# Minibinder replacements against a Nocardia CGNR zinc finger domain-containing protein

Target, the CGNR zinc finger domain-containing protein from Nocardia: MTMEGRPEPVQQLVAFINTRHCPDGDDVLADGRAPGWLATWLGRDDAELSVEPDALLALRNLREGMRELAAANNGQQSDTDVIQGAATVLASAPVILQLGDNQQGPHLVADSAADPARHAVAAVAQSYLTVRASGDWARVKSCAAADCRWVYFDTSRNRSRRWCDMTNCGNRAKNRTWRERVRSGEHAD

Starting binder: NLEKFKKTLKYFKYAVKKVEKVLKKMEEGDADKDSYYEVFNYLQHIEYFFNRLIYLAQEELKQ

Computed backbone of the complex, before any changes:
Amino acid sequence: MTMEGRPEPVQQLVAFINTRHCPDGDDVLADGRAPGWLATWLGRDDAELSVEPDALLALRNLREGMRELAAANNGQQSDTDVIQGAATVLASAPVILQLGDNQQGPHLVADSAADPARHAVAAVAQSYLTVRASGDWARVKSCAAADCRWVYFDTSRNRSRRWCDMTNCGNRAKNRTWRERVRSGEHAD
Amino acid sequence: NLEKFKKTLKYFKYAVKKVEKVLKKMEEGDADKDSYYEVFNYLQHIEYFFNRLIYLAQEELKQ
């Protein structure tokens, strides 16, 4: 039996973090798109899914803390207040370990799965723990270009990829560093 | 509005071009593991901007 339609844990986690496009401030979790996006991402078919504004804020805080953890994987300084914001959301949303059966192994579920926000927090927690257990977490990175911060999966052999797109983001970051060295009187070489 | 739509379309087209570029390299026998994962990362961009295009079009129809 195949498990159709289930997102791969890295893809599920990365898609959640990338609900904000930092260069232009577009945020799927901050406007009328949020209920539909969450329903699709969670695999729910609630006809009129609704999420309270403070629950959406909590989900955005969780997202940004996870982005900060991904930035740390890319050698960037982390804002510990932002990371603590995510930890607070996780601590406020208990999960229950279910042993599963022979077809599905152990997995985490929300303490109140009917609540879409609690379901979303549990899905992030499950995806995160699965990605860490597989050893892949260190490859989940936020783009090193300060004006980008898109989260991507670094599959390079030595885990050294620093930008989501070398041609665009990589060149902009290198050109900024070179210009700053020239302005300060240092040679770029 | 229309400017947001056009800017979103530019992001989408860029991601598609990047996928095409990587696929061309794979056809020429230059593909490696990094090339395949590059396609995956750009598919994430394509999905994001495609859904934004749908959203913006739907908002125009509601006006």
């Amino acid at each position: 039996m195949t498990m159709e339609g289930r997102p791969e844990p890295v893809q599920q986690l990365v898609a959640f973090i990338n609900t904000r496009h930092c260069p232009d401030g577009d945020d799927v979790l901050a406007d009328g798109r949020a209920p539909g996006w969450l329903a699709t991402w969670l695999g729910r078919d609630d006809a009129e899914l609704s999420v309270e504004p403070d629950a959406l804020l909590a989900l955005r805080n969780l997202r940004e803390g996870m982005r900060e953890l991904a930035a740390a994987n890319n050698g960037q300084q982390s804002d510990t207040d932002v990371i603590q914001g995510a930890a607070t959301v996780l601590a406020s949303a208990p999960v229950i370990l279910q042993l599963g059966d022979n077809q599905q192994g152990p997995h985490l579920v929300a303490d109140s799965a009917a609540d879409p926000a609690r379901h979303a927090v549990a899905a992030v927690a499950q995806s995160y723990l699965t990605v860490r257990a597989s050893g892949d977490w260190a490859r989940v990175k936020s783009c090193a270009a300060a004006d980008c911060r898109w989260v991507y999966f670094d599959t390079s052999r030595n885990r050294s990829r620093r930008w989501c797109d070398m041609t665009n983001c990589g060149n902009r970051a290198k050109n900024r560093t070179w210009r700053e060295r020239v302005r300060s009187g240092e040679h770029a070489d | 509005n229309l400017e947001k739509f056009k800017k979103t379309l530019k992001y989408f087209k860029y991601a598609v071009k990047k996928v095409e570029k990587v696929l061309k390299k794979m056809e020429e026998g230059d593909a490696d593991k990094d090339s395949y994962y590059e396609v995956f990362n750009y598919l994430q961009h394509i999905e994001y901007f495609f859904n934004r295009l749908i959203y913006l079009a739907q908002e125009e129809l509601k006006q």

All structures and effects on binding described here were computed, and none was measured.

## F40P

The first mutant put proline in place of F40, which sat in the binder's second helix and rested against target Q11. Binding was predicted to stay about the same, so the starting design remained the running best. P40 touched target M3 instead. Proline usually strains a helix, so the tolerance was surprising, but it suggested that the aromatic ring contributed little.

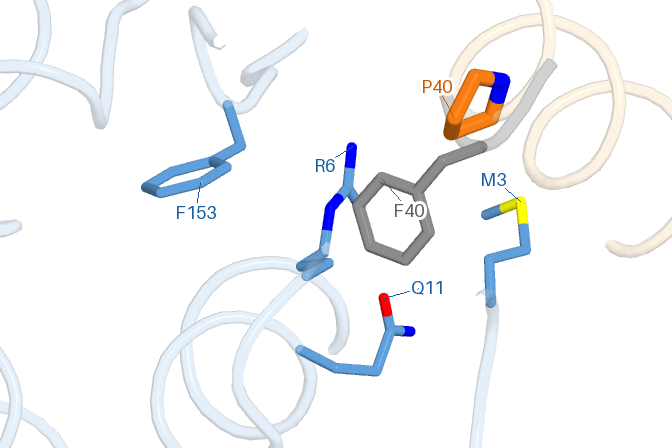
F40P beside target M3, R6, Q11 and F153, with the old side chain in gray, the new one in orange and target residues in blue. The close-ups each come from a single predicted structure, whose polar contacts are dashed; some don't hold up in repeat predictions, and the text doesn't count them.

## N41S

Binder N41, also in the second helix, lay against target Y152 and hydrogen-bonded to the backbone of F153, both in a strand. Replacing it with serine was predicted to weaken binding, and the mutant was dropped. S41 only grazed Y152 and made no backbone bond. Serine is polar too, but it was probably too short to reach the strand.

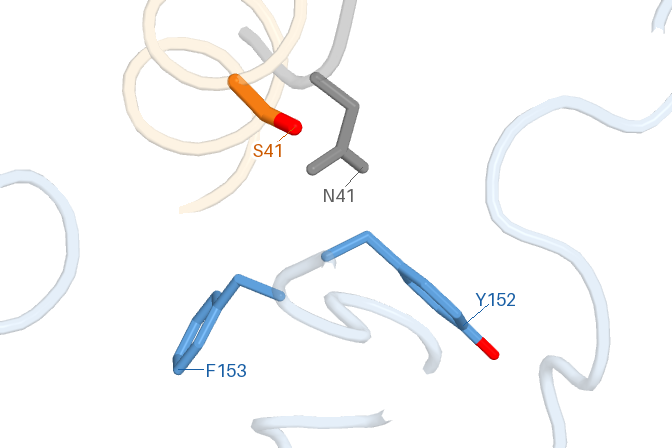
N41S with target Y152 and F153.

## Y42F

This replacement removed the hydroxyl from binder Y42, which packed against target D165 and hydrogen-bonded to it. Predicted binding hardly moved, and tyrosine stayed. F42 kept the packing without the hydrogen bond, which may have been worth little because water can satisfy a loop aspartate about as well.

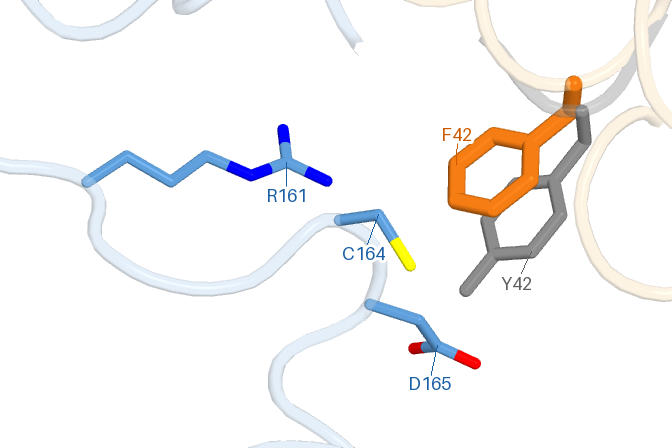
Y42F with target R161, C164 and D165.

## K33R

Binder K33, in the second helix, had no lasting contact with the target. Arginine there was predicted to strengthen binding, and this mutant became the running best. Binder R33 formed a salt bridge with target D136, while binder Y14 gained packing against M166 and a hydrogen bond to N168. Both side chains are positive, so arginine's longer reach and broad guanidinium group likely made the difference.

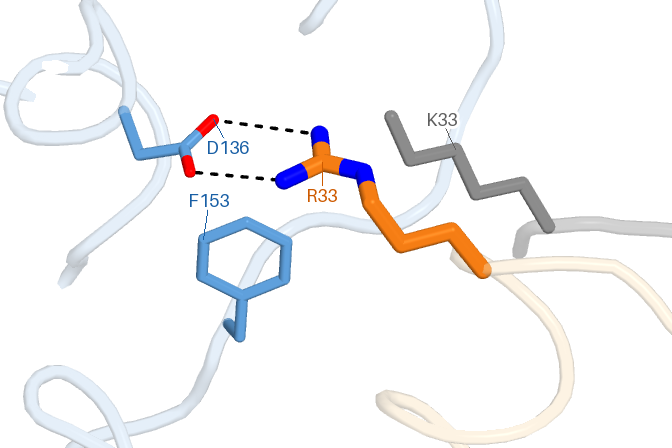
K33R with target D136 and F153, the old binder overlaid on the new pose.

## F49G

Next, glycine replaced F49, a second-helix binder residue that leaned on target H21. The prediction was weaker binding, so F49 was kept. G49 had no steady target contact, and binder Y11 also lost its contacts with H21 and T167. The missing ring was one possible cause, but glycine also makes a helix more flexible, and this mutant alone could not separate the two.

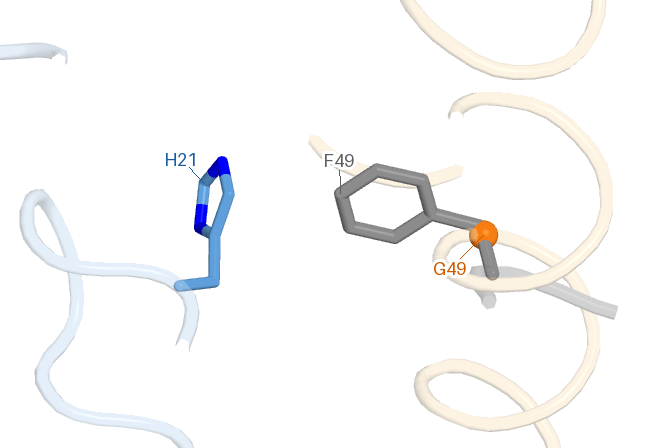
F49G next to target H21.

## Y48E

Binder Y48, in the second helix, packed against target T19, H21, V28 and W150. It also hydrogen-bonded to D26 and to the backbones of H21 and D26. Glutamate was predicted to weaken binding severely and was discarded. The mutant had no reliable pose, so its contacts could not be read. Presumably it suffered both from losing a large ring and from bringing a negative charge near target D24 and D26.

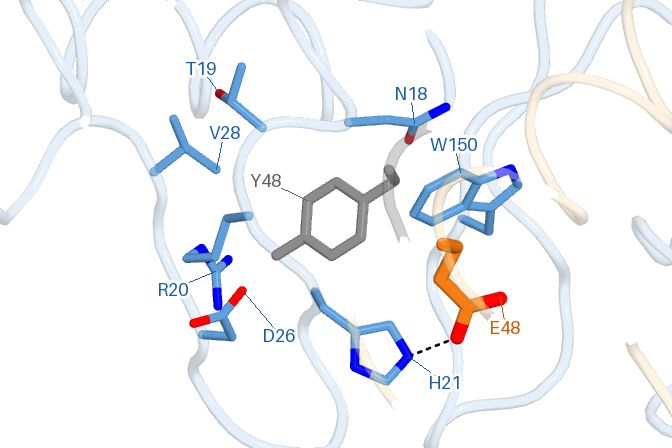
Y48E among target N18, T19, R20, H21, D26, V28 and W150.

## Y11V

In the binder's first helix, Y11 touched target H21 and T167. A valine there left predicted binding essentially unchanged, and the running best stood. V11 kept only the T167 contact. Nearby, binder Q44 traded contacts with target Q11 and V14 for a hydrogen bond to N18. The contact between Y11 and H21 appeared dispensable.

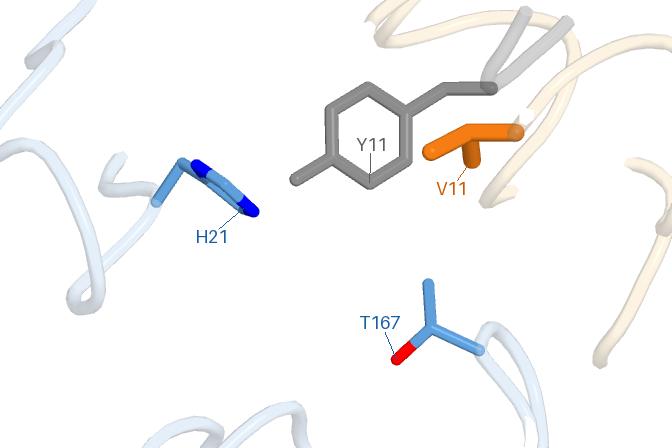
Y11V with target H21 and T167.

## Y11A

Alanine cut the same tyrosine, with its H21 and T167 contacts, back to a methyl group. Again the prediction showed no real change, and Y11 was retained. A11 made no steady contact, while binder D34 picked up a salt bridge with target R139. Unless that gain masked a loss, position 11 was supplying little.

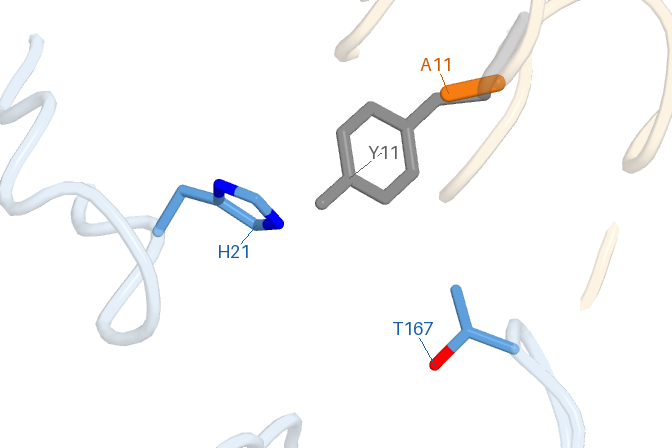
Y11A with target H21 and T167.

## R33N

This mutant put asparagine in place of binder R33, the salt-bridge partner of target D136. It was predicted to weaken binding, so arginine stayed. N33 had no steady target contact, and binder Y14 shifted from M166 and N168 back to D165. A short, neutral amide cannot form the salt bridge, which supported the idea that this position needed both reach and positive charge.

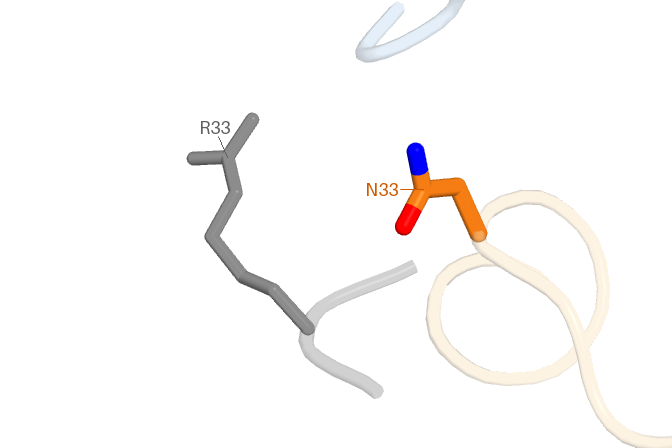
R33N, with the old binder overlaid on the new pose and no target residue near enough to draw.

## Y11R

Arginine was then tried in place of binder Y11, which still lay against target H21 and T167. Predicted binding came out about level, and the replacement was not adopted. R11 touched T167, and the pose shifted: binder D34 paired with target R139, while binder E38 lost its hydrogen bond to T155. With small, branched and charged residues all tolerated, position 11 seemed to have little preference.

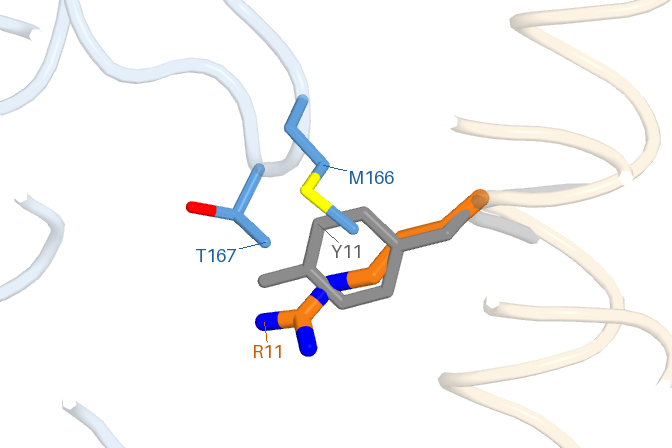
Y11R with target M166 and T167, the old binder overlaid on the new pose.

## Y48L

Leucine offered a nonpolar substitute for binder Y48, which packed against target T19, H21, V28 and W150 and hydrogen-bonded to H21 and D26. This too was predicted to weaken binding, though less drastically than glutamate, and Y48 remained. L48 touched only W150. Hydrophobicity alone was apparently not enough, and the site probably needed the ring to fill it and the hydroxyl to bond with the loop.

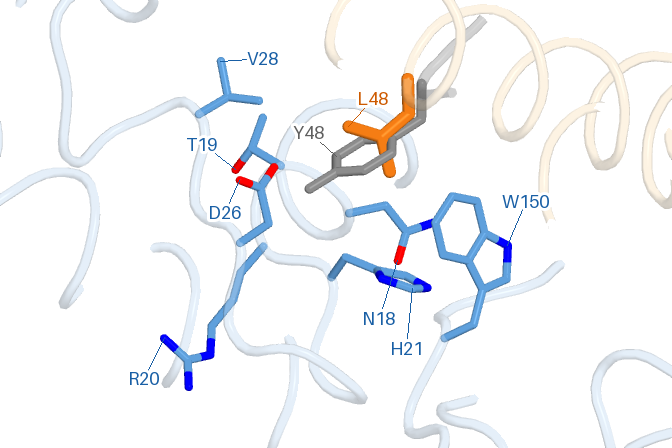
Y48L among target N18, T19, R20, H21, D26, V28 and W150.

## H45K

Binder H45, one helical turn before Y48, packed against target W150 and M166. With lysine in its place, binding was predicted to strengthen, giving a new running best that carried K33R and H45K. K45 packed against W150 alone, and binder Y14 moved from M166 to hydrogen-bond with D165. Lysine can lay its chain along a tryptophan ring, and its charge may have suited the acidic surroundings, but the contacts did not clearly explain the gain.

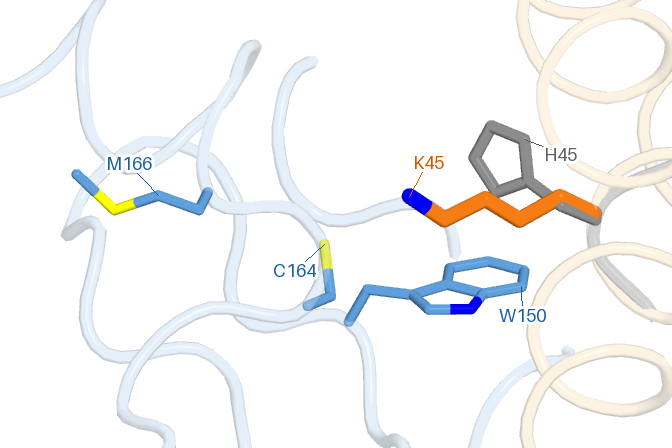
H45K with target W150, C164 and M166.

## F40L

Binder F40, still resting on target Q11, was changed to leucine. The predicted effect on binding was negligible, and F40 was kept. L40 made the same contact, and binder Q44 gained a hydrogen bond to target Q11. As with proline, the result implied that an aromatic ring was optional here.

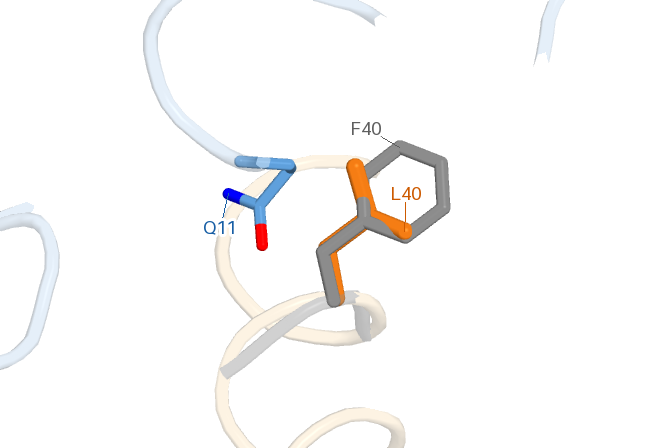
F40L next to target Q11.

## Y37M

In the binder's second helix, Y37 packed against target E8, V10 and F153 and hydrogen-bonded to E8. Methionine was predicted to strengthen binding, and it joined K33R and H45K in the running best. M37 kept all three packing contacts without the hydrogen bond. Binder R33 gained a salt bridge with E8, although it also came near the positive target R139. The slimmer, flexible methionine may have fitted the V10 and F153 patch while freeing E8 to pair with arginine.

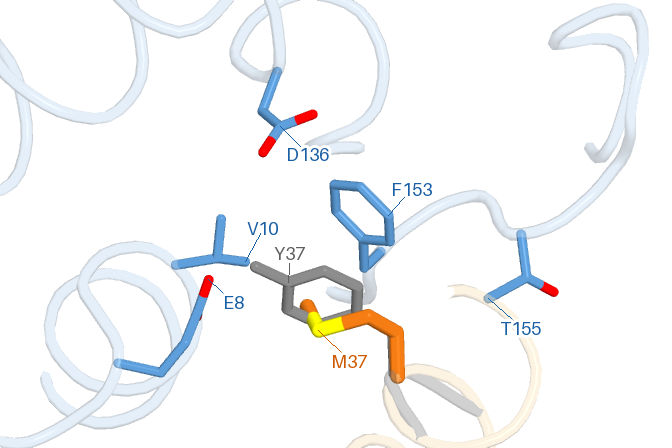
Y37M with target E8, V10, D136, F153 and T155.

## R52K

Binder R52, in the second helix, hydrogen-bonded to target H21, formed salt bridges with D24 and D26, and lay close to the like charge of target R33. Lysine made little difference to predicted binding and was not carried forward. K52 kept the D24 bridge and packing against D26. It lost the other bonds but also the close approach to target R33, so the changes may have balanced.

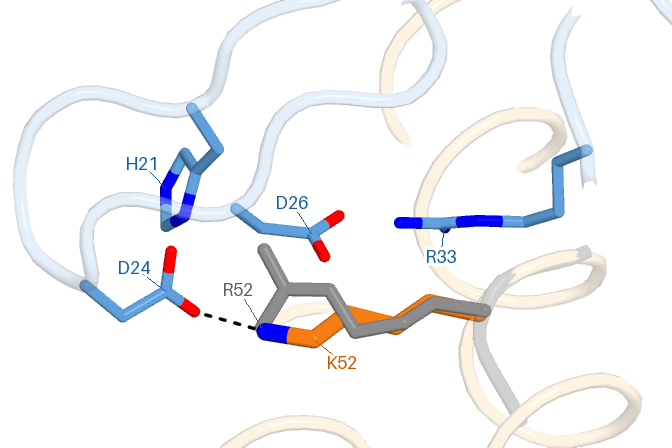
R52K with target H21, D24, D26 and R33.

## F49A

Alanine replaced binder F49, the residue leaning on target H21. Binding was predicted to hold roughly steady, and the running best was unchanged. Like glycine, A49 made no lasting target contact. Because alanine favors helices, the earlier loss with glycine more likely came from flexibility than from the missing ring, although the two were tested in different backgrounds.

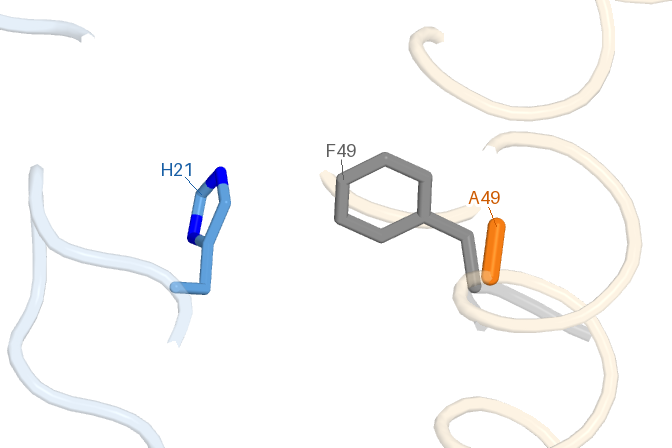
F49A next to target H21.

## The final design and what the target wanted

The best design overall carried K33R, Y37M and H45K. It was predicted to bind much more strongly than the start, with a confidently modelled interface.

Final binder: NLEKFKKTLKYFKYAVKKVEKVLKKMEEGDADRDSYMEVFNYLQKIEYFFNRLIYLAQEELKQ

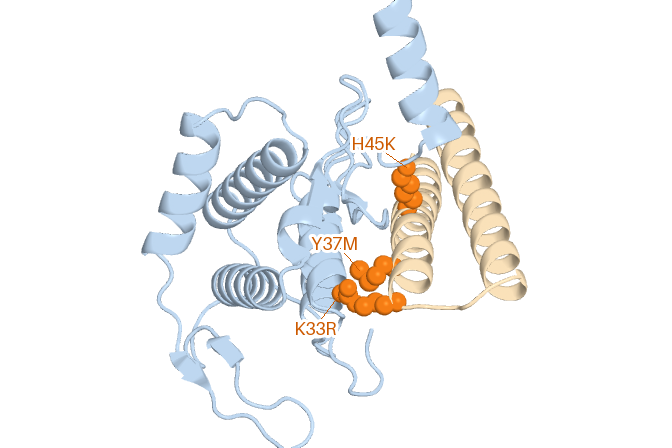
The final complex, with the target in pale blue, the binder in pale orange and the side chains that differ from the start as orange spheres.

The predictions favored an interface carried by the binder's second helix. They preferred tyrosine at position 48, packed among target T19, H21, V28 and W150, and asparagine at 41, reaching the backbone of target F153. They also favored arginine at 33 for target D136 and E8, flexible nonpolar methionine at 37 against V10 and F153, and lysine at 45 on W150. Either arginine or lysine served at 52, facing target D24 and D26, though no neutral residue was tried there.

Binder positions 11 and 40 tolerated varied side chains, 42 did without its hydroxyl, and 49 did without its ring. Binder Y14, K18, E38 and Q44 contacted the target but were never varied, so their importance remained unknown.

The predictions argued against shorter side chains at 33 and 41, glycine in the helix at 49, and leucine or, above all, glutamate at 48.